The target is a cupin domain-containing protein from a Chloroflexota bacterium.

Target sequence: MTLRRITASAGGALSPSTSSLASEAIRLPAGQRALNRQTSGATALIVAEGEVAIGTLDDNATLTAGEGVLLEANSPYSLVAEMDSLALLFTVPADTAMDDPATH

Starting nanobody, numbered sequentially along the chain: QVQLVESGGGLVQAGGSLTLSCVASGRTSSLYAMGWFRQAPGKEREFVAAINSFFDITNYADSVKGRFTISRDDAKNTVYLQMNSLKPEETAVYYCAARVQGNRGLGPEDYDYWGQGTQVTVSS

A model of the two together, with the target as the first chain:
């Protein structure tokens, strides 16, 4: 099996994705905001470094390194970094074959 | 810990306009919302307007809808209340407030941090 690397960059990065799993690394300098984001599928967000506040329409939490949250598909969320931070996101993409009954 | 400092209060004639500002400092990334309350002499503190810190979602008391606008400048950690078409009954001390936790309440008991208040006086 060929290894596929994921790499962080400032303001987010393109990461390898498959039909089964997408990955993203978001590097946020202290005070930076990533507002009005939306999940495309069920997502695990894990803080790898620093401290990040996450807000949804109903709730919010402050996450430090090693902490994370689970987000449902099509969920709006925003991130605010308290300090220089790295967040990792892993998403199970929606199965598009079931969304187009014309192809059956 | 968060500190809130209001400014922009003063005397204005009925029908006039004022803009209030609230500068937040400290650990502001954890705030869920910021807003404004007001208290007239002998009355309870009442909700005026709030803005969510994570989304562009605003809430207004019915009595101020269409006349007041809340906004924020994230680079300055500042929330503004633009008050137009002011009425004498809107004479009060206006307080900036901030809340840490997301919930559905809009009452003063749901807010964790408070400014010292700024006086707004609307003359007849």
């Amino acid at each position: 099996m060929t290894l596929r690397r994921i790499t962080a960059s400032a303001g987010g990065a393109l990461s390898p994705s498959t039909s089964s799993l997408a990955s993203e690394a978001i590097r946020l300098p202290a005070g930076q905001r990533a507002l009005n984001r939306q999940t495309s599928g069920a997502t695990a967000l894990i803080v790898a470094e620093g401290e990040v506040a996450i807000g949804t329409l109903d709730d919010n939490a402050t996450l430090t390194a090693g902490e994370g949250v689970l987000l449902e598909a099509n969920s709006p969320y925003s991130l605010v970094a308290e300090m220089d931070s790295l967040a990792l996101l892993f998403t199970v993409p929606a199965d598009t074959a079931m969304d187009d009954p014309a192809t059956h | 810990q968060v500190q809130l400092v209001e400014s922009g209060g003063g005397l204005v004639q009925a029908g006039g306009s004022l803009t209030l500002s609230c500068v937040a400092s400290g650990r502001t990334s954890s705030l869920y919302a910021m807003g404004w309350f007001r208290q007239a002499p002998g009355k309870e503190r009442e909700f005026v307007a709030a803005i969510n810190s994570f989304f562009d979602i605003t809430n207004y008391a019915d009595s101020v809808k269409g006349r007041f606008t809340i906004s924020r400048d994230d680079a300055k950690n500042t929330v503004y209340l633009q008050m137009n078409s002011l009425k004498p009954e809107e004479t009060a001390v206006y307080y900036c407030a901030a809340r840490v936790q997301g919930n559905r309440g809009l009452g003063p008991e749901d807010y964790d941090y408070w400014g010292q208040g700024t006086q707004v006086t609307v003359s007849s």

All structures and binding outcomes here are computed predictions rather than measurements.

## Mutant 1: S30D and Y32H

With S30D and Y32H, interaction with the target is predicted to be disfavoured relative to the starting design, our first incumbent. In the binder's CDR1 loop, Ser30 only grazes the target, while Tyr32 hydrogen-bonds to the backbone of target Leu57 and rests against Asp59 and Asn60. Histidine may be too short to do the same, and aspartate brings negative charge to an acidic surface. The mutant has no reliable pose, so these are inferences.

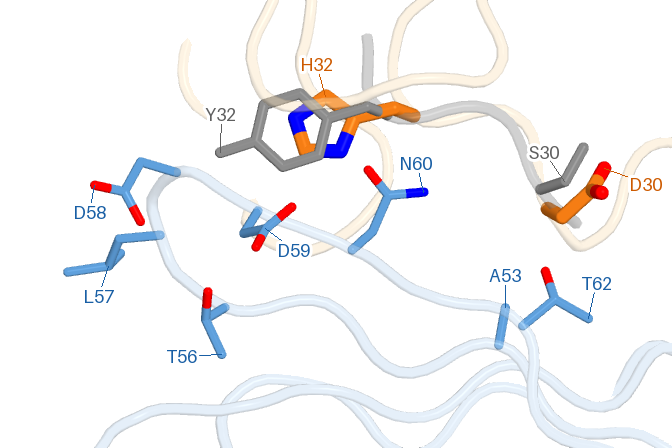
Y32H and S30D near target Leu57, Asp59, Asn60 and Thr62, with old side chains gray, new ones orange and target residues blue. Throughout, dashed lines are the polar contacts of just the one model drawn; a bond that most other predictions lack is treated as absent in the text.

## Mutant 2: Y32N and F55V

When Y32N and F55V are introduced into the incumbent, predicted binding declines sharply. Binder Phe55, in CDR2, lies against target Gly55, Thr56, Leu57, Pro76 and Tyr77. Valine is hydrophobic but covers less surface, and asparagine lacks the reach of Tyr32. No dependable pose emerges, and either loss could be responsible.

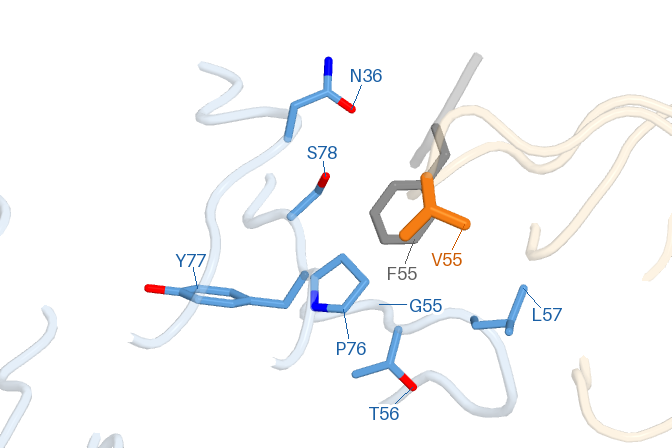
F55V beside target Gly55, Leu57, Pro76 and Tyr77.

## Mutant 3: F55R and D56N

The F55R and D56N mutant looks like a much worse binder than the incumbent in the prediction. Binder Asp56 merely brushes target Asn36, so the stronger suspect is Arg55, which puts a charge where a ring met leucine, proline and tyrosine. The complex cannot be modelled with confidence.

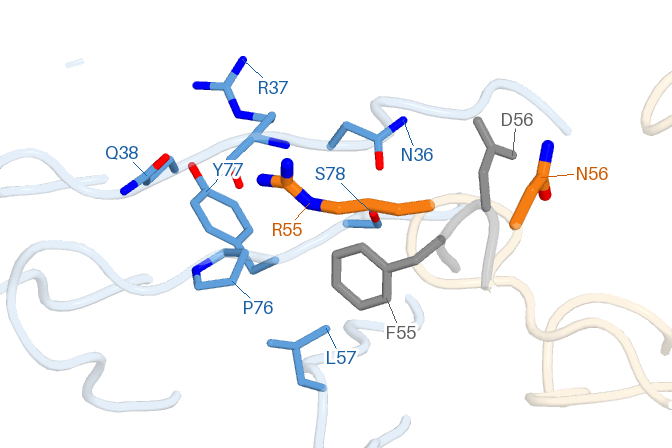
F55R and D56N laid onto the incumbent's pose, near target Asn36, Leu57, Pro76 and Tyr77.

## Mutant 4: Y32Q and D56T

In silico, the affinity of the Y32Q and D56T mutant falls far below the incumbent's. Its placement is uncertain too. Glutamine can hydrogen-bond, but has no ring to lay against target Asp59 and Asn60. That probably matters more than the change at the peripheral binder Asp56.

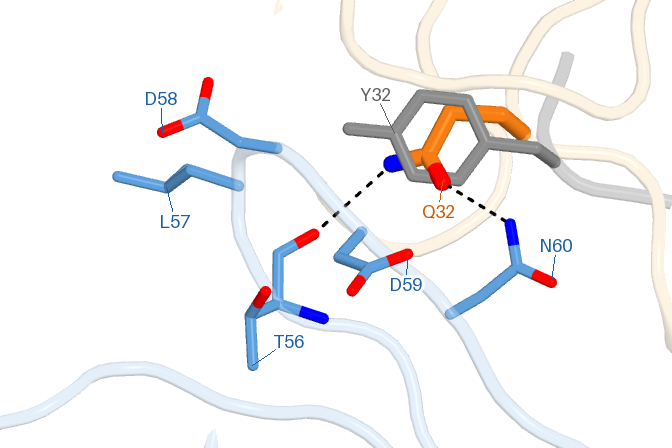
Y32Q near target Leu57, Asp59 and Asn60.

## Mutant 5: R27N and S29N

With R27N and S29N, predicted binding holds steady. In CDR1, binder Arg27 forms salt bridges with target Glu51 and Glu82, while Ser29 touches Val80 and hydrogen-bonds to Glu82. Neither asparagine keeps a stable contact, and the nanobody adopts another pose, so the tie says little about what the original contacts are worth. The incumbent stays.

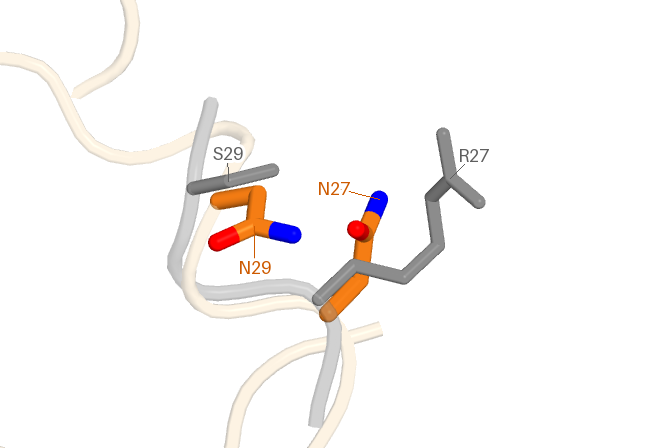
S29N and R27N with the old binder laid onto the new pose, where no target residue is near enough to draw.

## Mutant 6: F55H and G102H

With F55H and G102H, the modelled complex seems far more loosely bound. Histidine is smaller and more polar than binder Phe55, plausibly a poor match for target Leu57 and Pro76. In CDR3, Gly102 hydrogen-bonds through its backbone to target Asn60, and a ring there might crowd the contact. There is no trustworthy pose to test either idea.

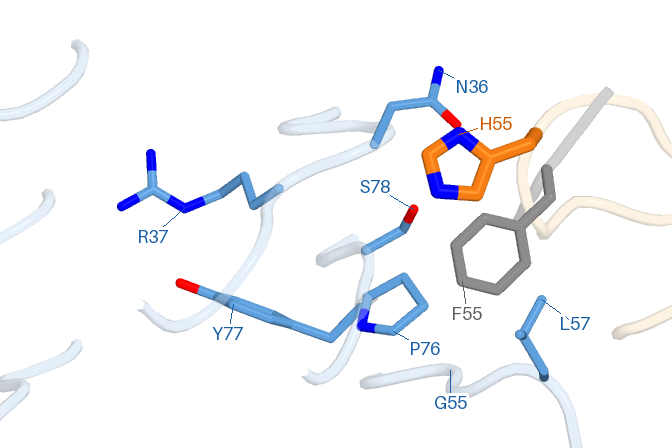
F55H laid onto the incumbent's pose, near target Leu57, Pro76 and Tyr77.

## Mutant 7: S29A and G102A

With S29A and G102A, interaction with the target is predicted to be favoured. Binder Ala29 sits against target Val80 and Glu82, now bonding to Glu82 through its backbone. Ala102 keeps the backbone bond to Asn60 and adds contact with Asp59. Elsewhere, binder Ser53 gains a backbone hydrogen bond to target Arg33, while Arg27 loses its salt bridge to Glu82 and Phe54 its contact with Asn60.

The alanine methyl groups may fill small spaces well, though neither can take sole credit. This mutant becomes the incumbent.

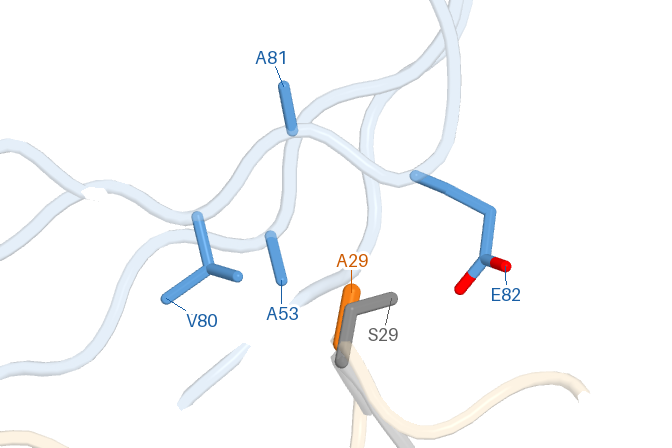
S29A beside target Val80 and Glu82.

## Mutant 8: R27G and F54Y

When R27G and F54Y enter the new incumbent, predicted binding drops steeply. Gly27 cannot keep the salt bridge to target Glu51. Binder Phe54, in CDR2, covers the target strand residues Ala53, Ile54, Gly55, Ser78 and Val80, and its backbone bonds to Ser78. Tyrosine's hydroxyl may not fit there, but without a credible pose the cause stays open.

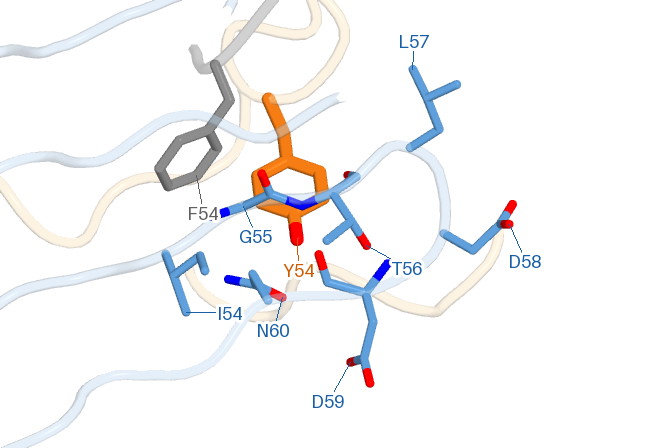
F54Y laid onto the incumbent's pose, near target Ile54, Gly55 and Asn60.

## Mutant 9: F55K and D56L

The F55K and D56L mutant looks like a far weaker binder in the model. It finds no convincing pose. Like arginine, lysine replaces the broad face of binder Phe55 with a flexible, charged chain, and leucine at the marginal position 56 evidently does not compensate.

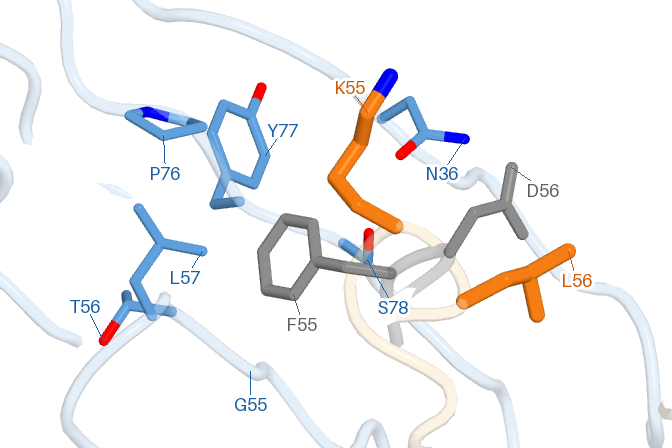
F55K and D56L laid onto the incumbent's pose, near target Asn36, Leu57, Pro76 and Tyr77.

## Mutant 10: A29E and D56L

In silico, affinity with A29E and D56L declines greatly. Binder Ala29 nestles against target Val80 and Glu82, where glutamate would add bulk and face a like charge. The pose is unresolved, however, and D56L also appears in the previous mutant, so it may share the blame.

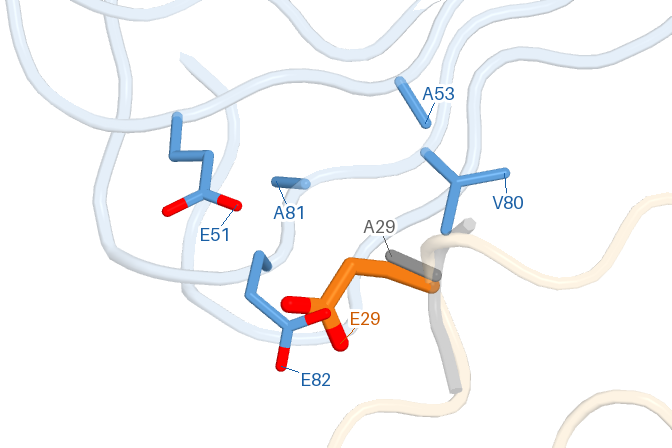
A29E laid onto the incumbent's pose, near target Glu51, Val80 and Glu82.

## Mutant 11: F54L and V100I

With F54L and V100I, predicted binding weakens greatly. Binder Leu54 retains the backbone bond to target Ser78 and still touches Gly55, but no longer covers Ala53, Ile54 or Val80. In CDR3, Ile100 bonds through its backbone to Asn60 just as valine does. The shrunken footprint at position 54 is the likelier cause.

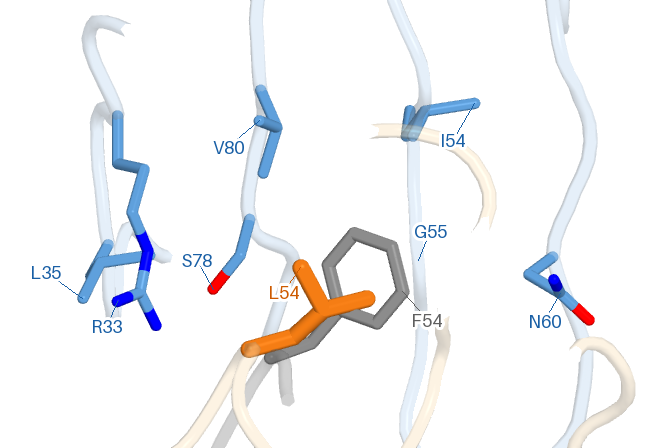
F54L among target Ile54, Gly55, Ser78 and Val80.

## Mutant 12: A29S and S30R

With A29S and S30R, the modelled complex seems just as tightly bound. Binder Ser29 touches target Val80 and Glu82 and hydrogen-bonds to the latter, while Arg30 only skims Asn60 and Thr62. Either small residue appears to suit position 29. This hints that G102A contributes to the earlier gain, although Arg30 clouds the comparison. Neither mutation is kept.

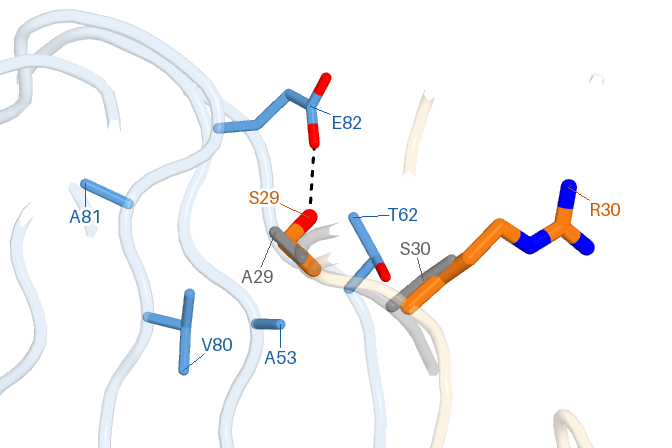
A29S and S30R near target Thr62, Val80 and Glu82.

## Mutant 13: G26I and F54L

With G26I and F54L, interaction is predicted to be strongly disfavoured. Binder Gly26 has only glancing contact with target Glu82, though isoleucine could restrict the shape of CDR1. The pose is unreliable, but a second large loss with Leu54 strengthens the case for phenylalanine there.

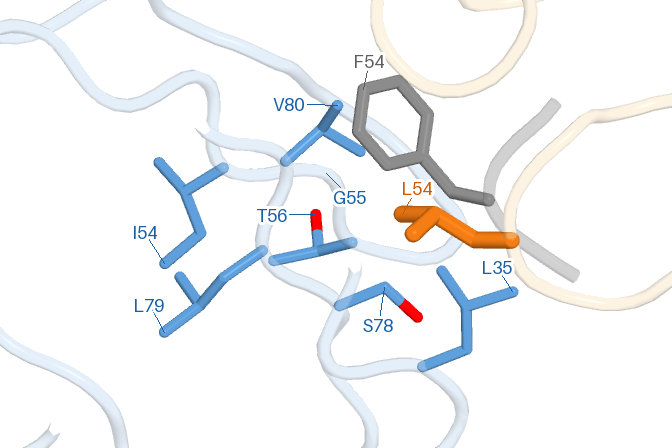
F54L laid onto the incumbent's pose, near target Ile54, Gly55, Ser78 and Val80.

## Mutant 14: R99Q and Q101K

When R99Q and Q101K are introduced into CDR3, predicted binding improves. Binder position 99 has no lasting target contact before or after. Gln101 only brushes target Asn60, whereas Lys101 hydrogen-bonds to its backbone and forms a salt bridge with Asp59. A positive charge beside this acidic residue is an appealing explanation, but Gln99 could also help by reshaping the loop. Both mutations pass into the new incumbent.

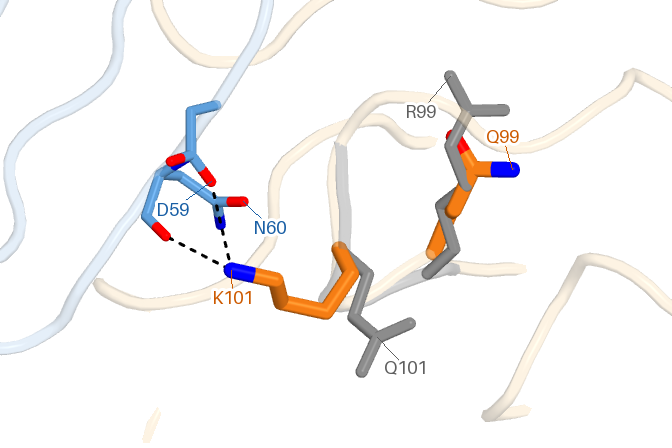
Q101K and R99Q with target Asp59 and Asn60.

## Mutant 15: L31I and V100I

The L31I and V100I mutant is predicted to be neither a better nor a worse binder than the incumbent. Binder position 31 stays out of steady contact, and Ile100 keeps the backbone bond to target Asn60. Yet Lys101 loses its bonds to Asp59 and Asn60, and Ser30 loses the backbone bond it makes to Asn60 in the incumbent. The contacts do not explain the tie, which cautions against overrating that salt bridge. The incumbent stays.

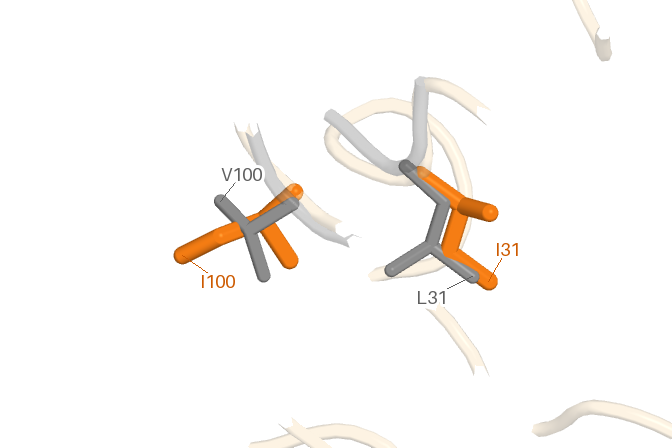
V100I and L31I, with no target residue close enough to draw.

## Mutant 16: A29F and A102G

In silico, affinity with A29F and A102G falls well below the incumbent's. No firm pose is found. Glycine gives up the methyl group that binder Ala102 rests on target Asp59, but the starting design docks with Gly102. Phe29 is therefore more suspect, probably being too large for the space beside target Val80 and Glu82.

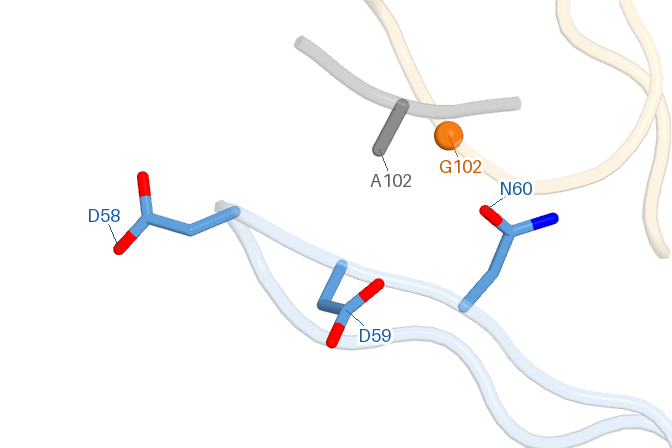
A102G laid onto the incumbent's pose, near target Asp58, Asp59 and Asn60.

## Mutant 17: S30R and V100I

With S30R and V100I, predicted binding is essentially unchanged. Both binder positions hydrogen-bond to target Asn60 through the backbone, before and after, which may explain why these side chains are tolerated. Neither is adopted. Another tie with Ile100 also points to F54L as the problem in mutant 11.

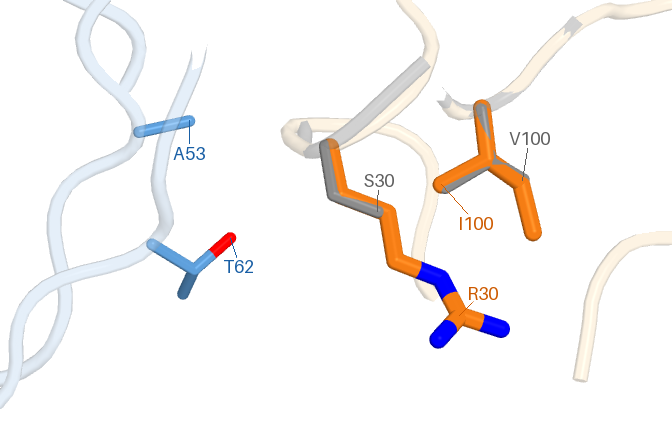
S30R and V100I, shown with target Ala53 and Thr62.

## Mutant 18: Y32D and F55I

With Y32D and F55I, the modelled complex seems much more loosely bound. In the incumbent, binder Tyr32 bonds to the backbone of target Thr56 and Leu57 and leans on Asn60. Aspartate is shorter and risks repulsion from target Asp58 and Asp59, while isoleucine lacks the flat face of Phe55. The mutant cannot be placed reliably, and either change might account for that.

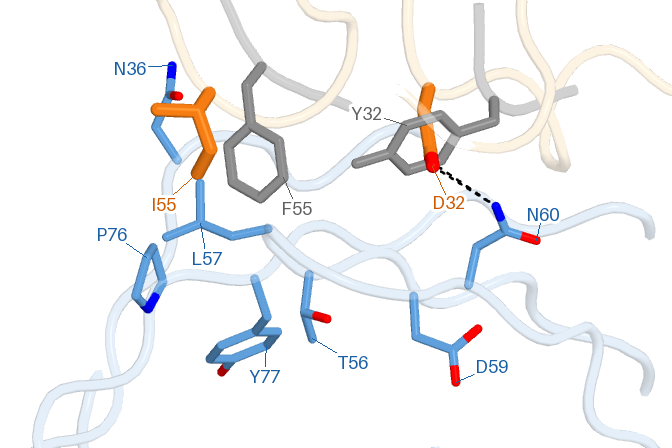
F55I and Y32D near target Thr56, Leu57, Asp59, Pro76 and Tyr77.

## Mutant 19: S53I and F54P

With S53I and F54P, interaction is predicted to be heavily disfavoured. Binder Ile53 loses serine's backbone bond to target Arg33. Pro54 still bonds to Ser78, but its packing shrinks to Gly55, and Ser30 loses its bond to Asn60. As with leucine, keeping the backbone bond at position 54 seems insufficient without the aromatic ring.

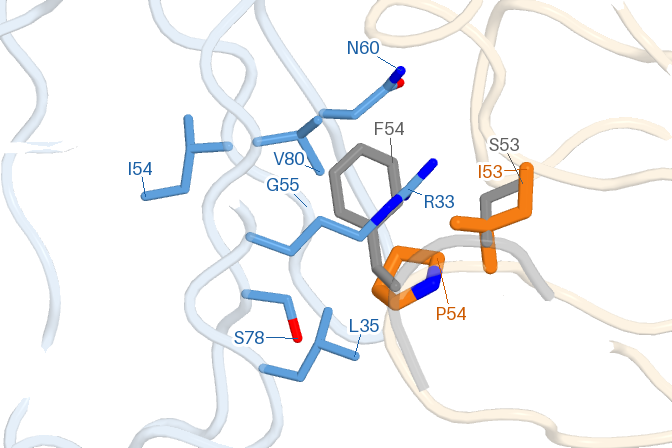
F54P and S53I near target Arg33, Gly55, Ser78 and Val80.

## What the predictions favour

The best design is mutant 14, carrying S29A, R99Q, Q101K and G102A. It has a confidently modelled interface and is predicted to bind far better than the start.

Final sequence: QVQLVESGGGLVQAGGSLTLSCVASGRTASLYAMGWFRQAPGKEREFVAAINSFFDITNYADSVKGRFTISRDDAKNTVYLQMNSLKPEETAVYYCAAQVKANRGLGPEDYDYWGQGTQVTVSS

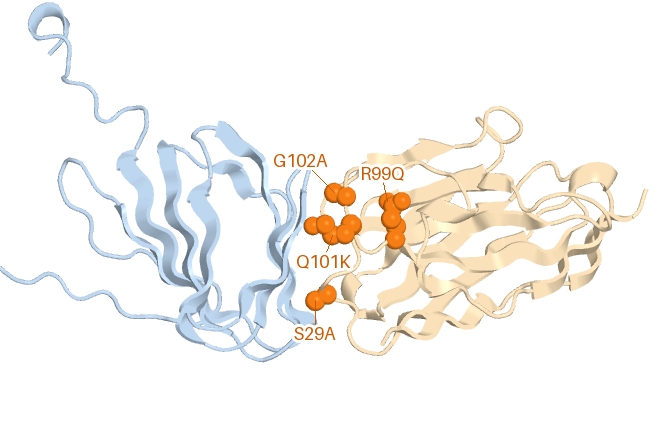
The final complex, with the target pale blue, the binder pale orange and the side chains that differ from the start as orange spheres.

The predictions favour an aromatic core on the binder: Phe54 across the target's strands from Ala53 to Gly55 and at Ser78 and Val80, Phe55 against Leu57, Pro76 and Tyr77, and Tyr32 reaching the backbone of Thr56 and Leu57. Every mutant that replaces one of these fares worse, though each also carries a second mutation.

Around that core, they favour alanine or serine at binder position 29, beside target Val80 and Glu82, and alanine at 102 and lysine at 101, beside target Asp59. Target Asn60 takes backbone bonds from binder positions 30, 100 and 102, with Arg30 and Ile100 tolerated. Binder Arg27 pairs with target Glu51, while Ser53 and the framework residue Asp74 engage target Arg33, although the value of each is not tested alone.

The changes to avoid, on these predictions, are smaller, more polar or charged replacements for the aromatic residues, a large side chain at position 29, and probably new negative charge in CDR1, which faces acidic parts of the target.